User: The target is barrier-to-autointegration factor-like protein. Where does this 65-residue minibinder sit on it?

Target: ELTPRLRAFLSEPIGEKDVSWVDGVSHQLAINLITKGFNKAYILLGQFLLMHKNEAEFQKWLIYCCGATEYEAQQSSNCLKEWCACFL

Starting binder: PPKTAEEIIKEARDRVALLKEKKTREEANKLIDEIVADWEKKGGAPEHLEFALGAAVTLFLAFMN

The predicted pose of the binder on its target:
């Protein structure tokens, strides 16, 4: 099931989109990610790929290292998974 | 002109070849293999491969070596 935000993310090339375009990334999570150097969506995609598309590990990293809620981590992980399914 | 998939993959492998430790180079190349294999199955555009490999290798070199 695609949320409107996820649908929008998938409908355009990832390109140089800010990390806040990733579904599930709240304003506060975006600030935290930007502080860690993850300011673009494709960089966060790189982290997901570095973790071998392991959703559980990616979600743990978001929660414990970046301050994401469980909901935010699940939504962000799903967003990147769906992008990979469509384009990678 | 846009890069071909072959050029994109070669560039990624050239970047990881600079790593001095064999075990680290093998791990990085396994990651490249995984991404390329998934991309090939999808039959996707080289642009998507370029973003994926570029980001993953950059992070690997920054944090995993």
């Amino acid at each position: 099931e695609l949320t409107p935000r996820l649908r929008a993310f998938l409908s355009e090339p990832i390109g140089e989109k800010d990390v806040s375009w990733v579904d599930g990334v709240s304003h506060q999570l975006a600030i935290n990610l930007i502080t860690k150097g993850f300011n673009k969506a494709y960089i966060l995609l790189g982290q997901f790929l570095l973790m071998h598309k392991n959703e559980a590990e990616f979600q743990k990293w978001l929660i414990y290292c970046c301050g994401a809620t469980e909901y935010e981590a699940q939504q962000s992980s799903n967003c990147l998974k769906e992008w990979c399914a469509c384009f990678l | 002109p846009p890069k071909t998939a072959e050029e994109i993959i070669k560039e990624a492998r050239d970047r990881v070849a600079l790593l001095k430790e064999k075990k680290t180079r093998e791990e990085a190349n396994k990651l490249i293999d995984e991404i390329v294999a998934d991309w090939e199955k999808k039959g996707g555009a080289p642009e998507h491969l370029e973003f994926a490999l570029g980001a993953a290798v950059t992070l690997f070199l920054a944090f995993m070596n």

Expert: Its second and third helices cover a largely hydrophobic site: the target's helical stretch from Y42 to L50 and its C-terminal end from W83 to L88. Target loops add I14, G15, E16, F38, H52 and K53. All structures and outcomes here are computed predictions, not measurements. Each candidate is compared with the template, the best design so far.

User: What's the binding verdict on H48Y+A56Y?

Expert: Unfavorable: predicted binding is far weaker. In the template, binder H48 rests against target W83 and F87, while binder A56 grazes target G46, L49 and L50. The candidate cannot be placed reliably. The tyrosines may be too bulky, but neither can be blamed alone.

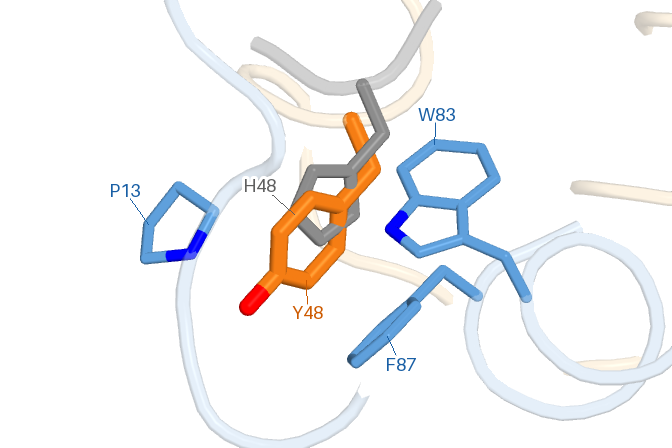
H48Y is shown with target P13, W83 and F87, with the old side chain gray, the new one orange and target residues blue. Each close-up shows one of several predicted models, with close polar atoms joined by dashes; only those that persist from model to model count as bonds in the text.

User: Would K42I be worth keeping?

Expert: No, predicted binding declines sharply. Binder K42 lies against target A85 and L88, whereas isoleucine finds no lasting partner. The binder shifts, losing packing against target H52 and Y42. Lysine's long, flexible chain probably reaches the target's C-terminal end as a branched one cannot.

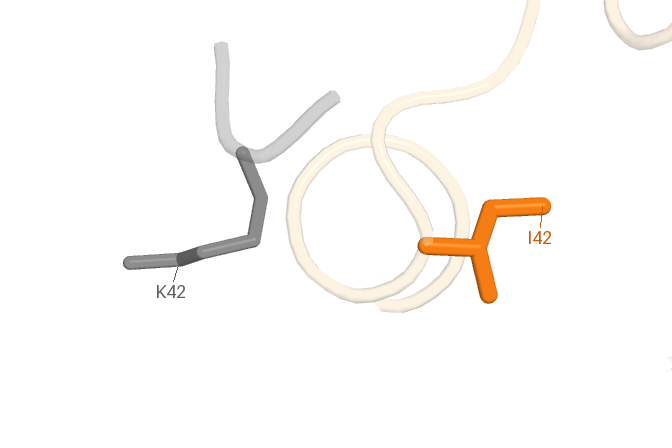
K42I is shown with the old binder laid onto the new pose and no target residue near enough to draw.

User: Does L31F hurt binding?

Expert: Yes, it is predicted to hurt badly. Binder L31 touches target L50. Phenylalanine keeps that contact and adds target H52, but binder I35 comes off target L49. The larger ring may disturb the neighboring packing.

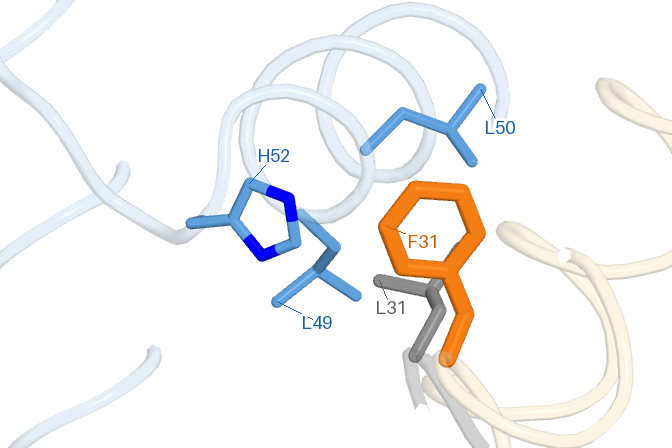
L31F is shown with target L49, L50 and H52.

User: Weaker or stronger: the binder with L31S?

Expert: Far weaker, by prediction. Where leucine meets target L50, serine leaves the binder without a dependable placement. A small polar side chain probably offers too little to this hydrophobic patch.

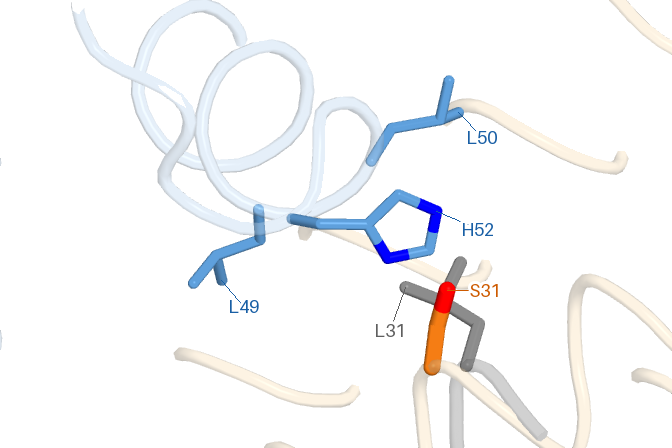
L31S is shown with target L49, L50 and H52.

User: Quick check on E34L: gain, loss, or wash?

Expert: A large predicted loss. Binder E34 lies against target H52 and hydrogen-bonds to it, while leucine only brushes it. Leucine's side chain cannot form that bond, which may explain the drop.

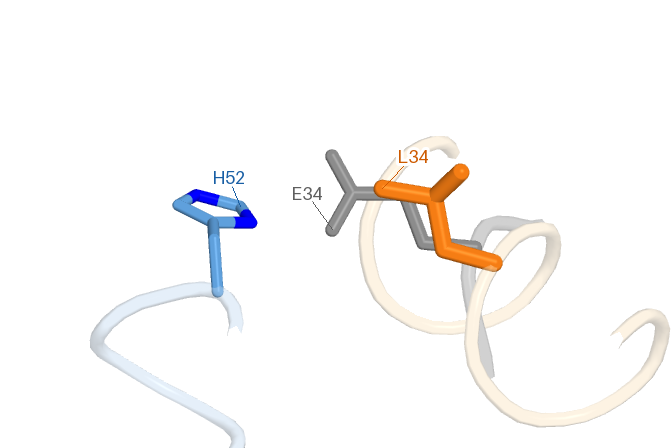
E34L is shown with target H52.

User: What's the verdict on F60L?

Expert: Unfavorable: weaker predicted binding. Both side chains sit against target L50, so the contacts alone don't explain it. The broader ring may simply cover that leucine better.

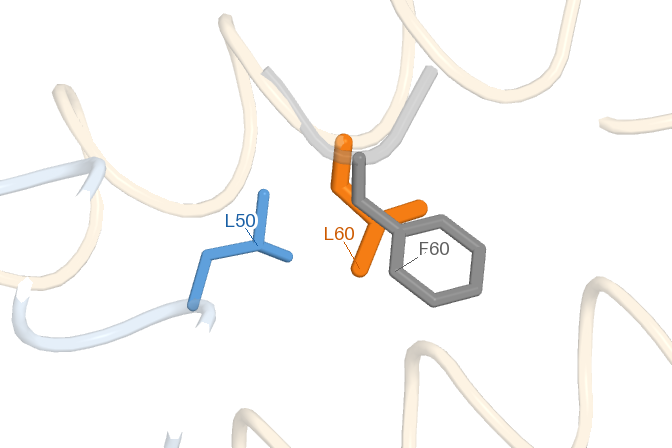
F60L is shown with target L50.

User: If F51K were adopted, would it be worth keeping?

Expert: Yes, predicted binding improves. Lysine retains phenylalanine's contacts with target I14, G15 and Y42 and adds a salt bridge to target E16. Its hydrocarbon stem apparently stands in for the ring while its charged tip pairs with the acid. This candidate becomes the template.

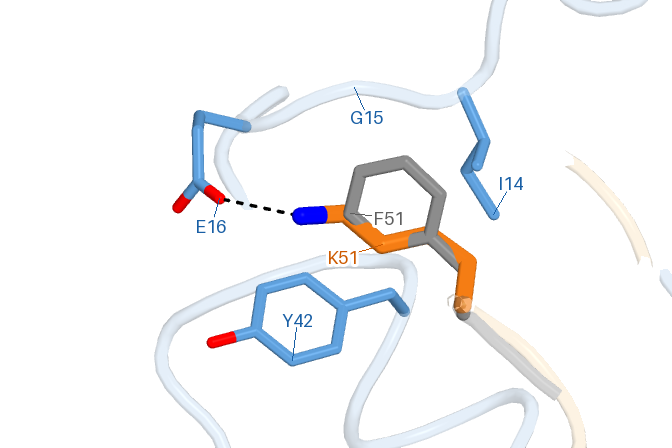
F51K is shown with target I14, G15, E16 and Y42.

User: Does E34K hurt binding?

Expert: Yes, modelled binding falls steeply. The hydrogen bond to target H52 disappears, and lysine makes no stable contact. Binder I35 also loses target L88, binder K51 loses target Y42, and binder K42 loses a hydrogen bond to the backbone of target A85. Reversing the charge seems to unsettle the wider interface.

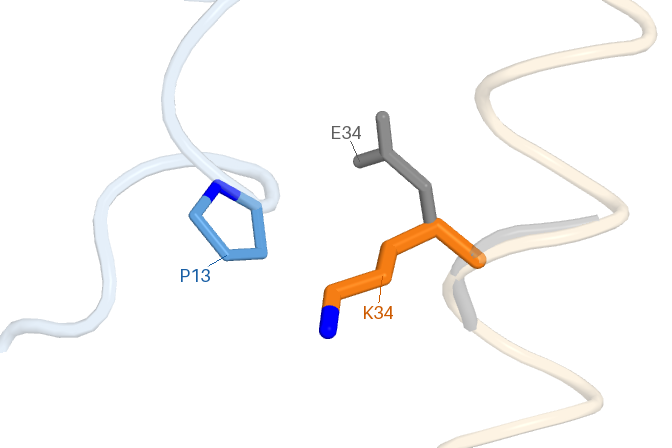
E34K is shown with target P13, with the old binder laid onto the new pose.

User: Weaker or stronger with A55G?

Expert: Stronger, the prediction says. Alanine presses on target Y42, whereas glycine only skims target Y42, I43 and G46. Meanwhile, binder T58 and L59 gain contact with target I43. Removing the methyl group plausibly lets the helices settle closer, outweighing glycine's usual cost to helix stability. The template now carries F51K+A55G.

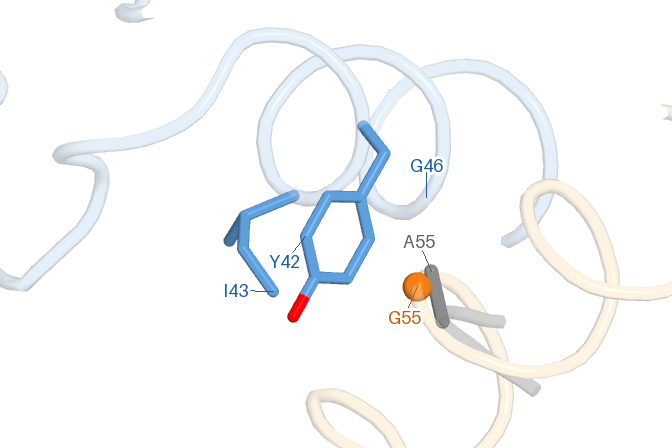
A55G is shown with target Y42, I43 and G46.

User: A56V+L59V: gain, loss, or wash?

Expert: A predicted gain. Binder position 56 goes from grazing target G46 and L49 to sitting firmly against them. Binder position 59 keeps target G46 and Q47 but gives up F38 and I43. Binder K51 gains a hydrogen bond to the backbone of target G15, while binder E34 loses its bond to target H52. Enlarging one side chain and trimming the other may even out the fit, though their effects cannot be separated. Both substitutions join the template.

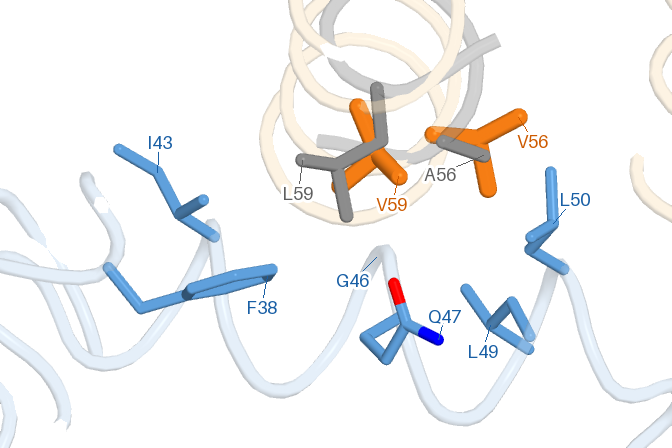
A56V+L59V is shown with target F38, I43, G46, Q47, L49 and L50.

User: What's the binding verdict on H48D+K51R?

Expert: Unfavorable: computed binding is much weaker. Aspartate loses histidine's hold on target W83 and F87. The binder shifts, and arginine meets target G37 in place of I14, G15, E16 and Y42, forfeiting the salt bridge and backbone hydrogen bond. A short acid probably suits the aromatic patch poorly, but either substitution could be responsible.

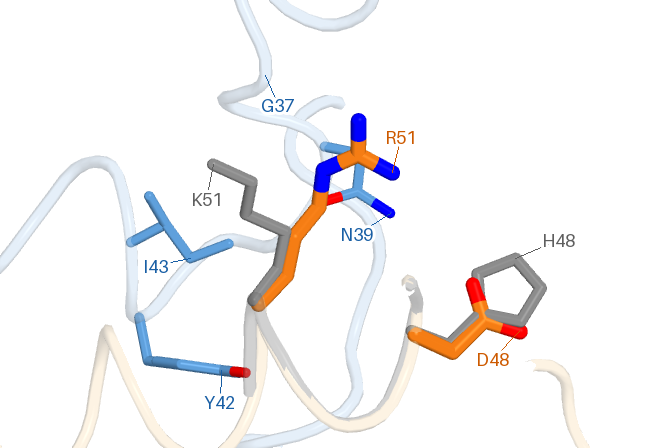
H48D+K51R is shown with target G37, N39, Y42 and I43, with the old binder laid onto the new pose.

User: Would going back with G55A be worthwhile?

Expert: No, predicted binding declines. Alanine again leans on target Y42, and some contacts are gained, including binder E34's hydrogen bond to target H52. However, binder W39, H48 and V56 lose target L88, W83 and G46, respectively. This supports the idea that even a methyl group here hinders packing elsewhere.

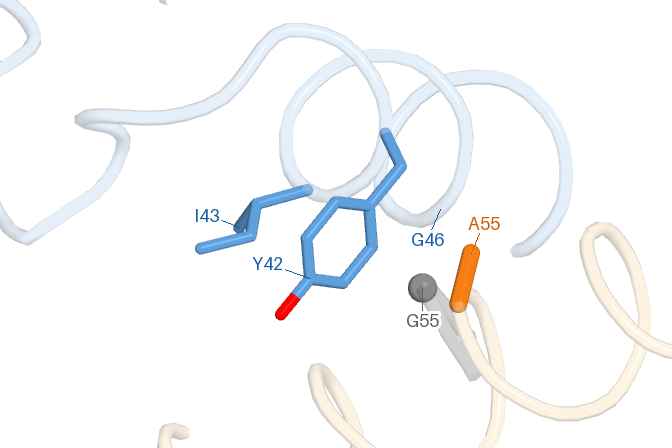
G55A is shown with target Y42, I43 and G46.

User: Does E34D hurt binding?

Expert: No, predicted binding is essentially unchanged. In this template binder E34 hardly reaches target H52, and aspartate has no consistent partner. Binder V59 picks up target L50, while binder K51 loses its bond to target G15. Keeping the negative charge may matter more than touching the histidine. The template retains glutamate.

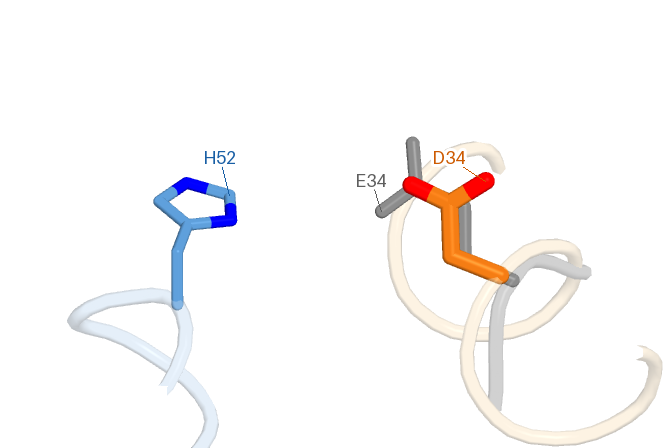
E34D is shown with target H52.

User: Weaker or stronger: the binder with D38T+A52E?

Expert: Much weaker in the prediction. Binder D38 lightly touches target K53 and L88, and threonine settles against that leucine. At binder position 52, alanine meets only target L88, while glutamate also reaches L49 and W83. Among other rearrangements, binder W39 loses target L88 and binder K42 loses target F87. Burying a charge among hydrophobic residues is a likely cost, although the pair does not isolate it.

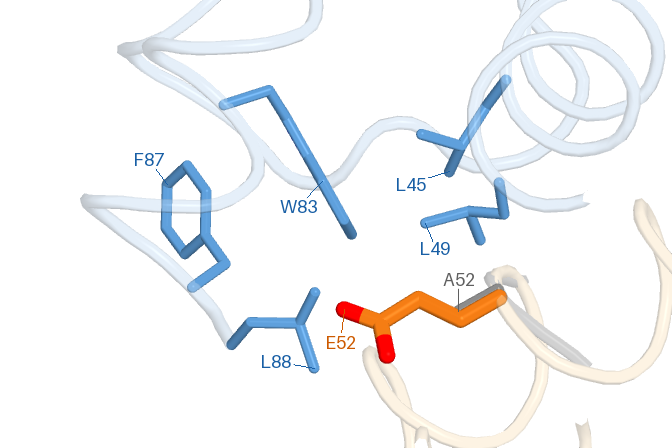
A52E is shown with target L45, L49, W83, F87 and L88.

User: Quick check on L31M: gain, loss, or wash?

Expert: A predicted wash. Binder L31 now only skirts target L49, L50 and H52. Methionine engages the two leucines more fully, but binder V56 loses target G46. A flexible hydrophobic chain of similar size seems acceptable here. Leucine stays in the template.

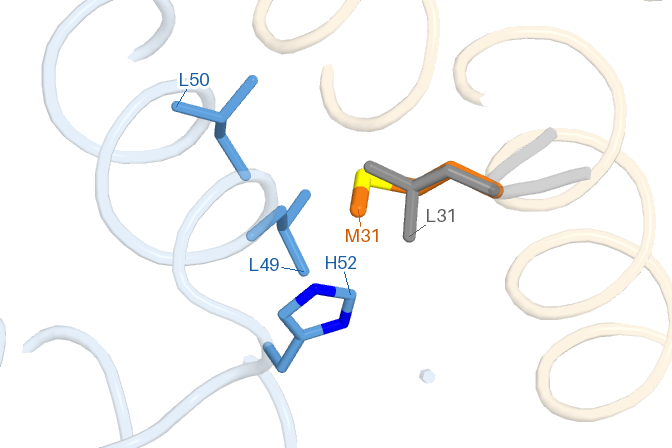
L31M is shown with target L49, L50 and H52.

User: What's the verdict on A52S?

Expert: Indifferent: no real change in predicted binding. Serine rests on target L88 as alanine does, and binder V59 adds contact with target L50. Serine is probably small enough to fit the same space. The template keeps alanine.

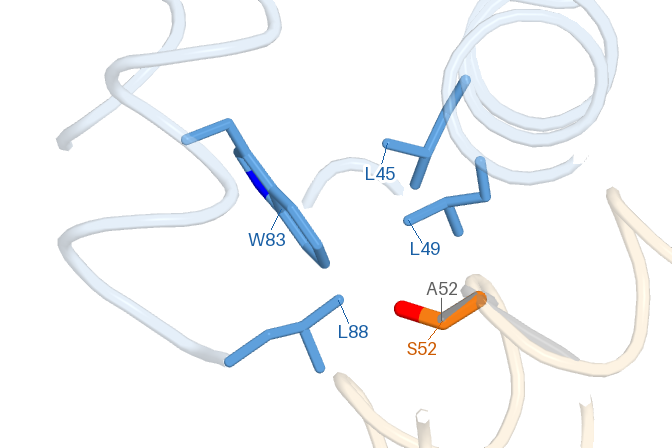
A52S is shown with target L45, L49, W83 and L88.

User: Which design ranks highest overall?

Expert: The one carrying F51K+A55G+A56V+L59V. Its interface is modelled with confidence, and its predicted binding is far better than the starting binder's.

Final binder: PPKTAEEIIKEARDRVALLKEKKTREEANKLIDEIVADWEKKGGAPEHLEKALGGVVTVFLAFMN

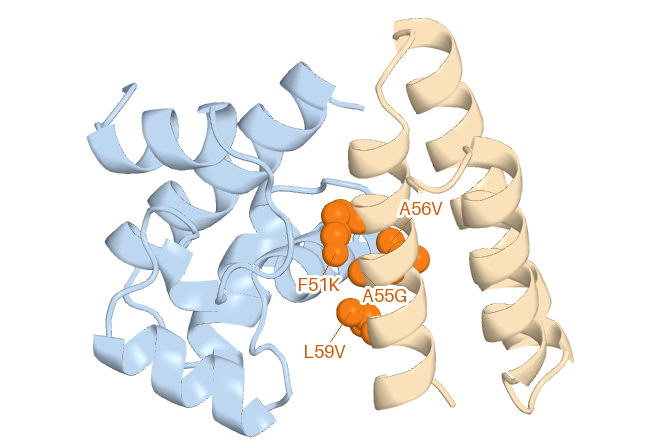
The final complex is shown with the target pale blue, the binder pale orange and side chains that differ from the start as orange spheres.

User: What does this target want from a binder?

Expert: The predictions favor compact side chains against the target helix bearing G46: glycine at binder position 55 and, as a pair, valines at 56 and 59. Around them, binder I35, T58, F60 and F63 cover target L49, I43, L50 and F38, respectively, with phenylalanine preferred over leucine at 60.

Binder W39, K42, H48 and A52 hold the target's C-terminal end. There, lysine is favored over isoleucine at binder position 42, and either alanine or serine suits 52. Elsewhere on the binder, the predictions favor lysine at 51 to pair with target E16, an acid at 34, and leucine or methionine at 31.

They argue against phenylalanine or serine at binder position 31, leucine or lysine at 34, and alanine at 55. They also disfavor H48Y+A56Y, H48D+K51R and D38T+A52E, which suggests avoiding large rings in tight spaces and acids against the target's hydrophobic surface.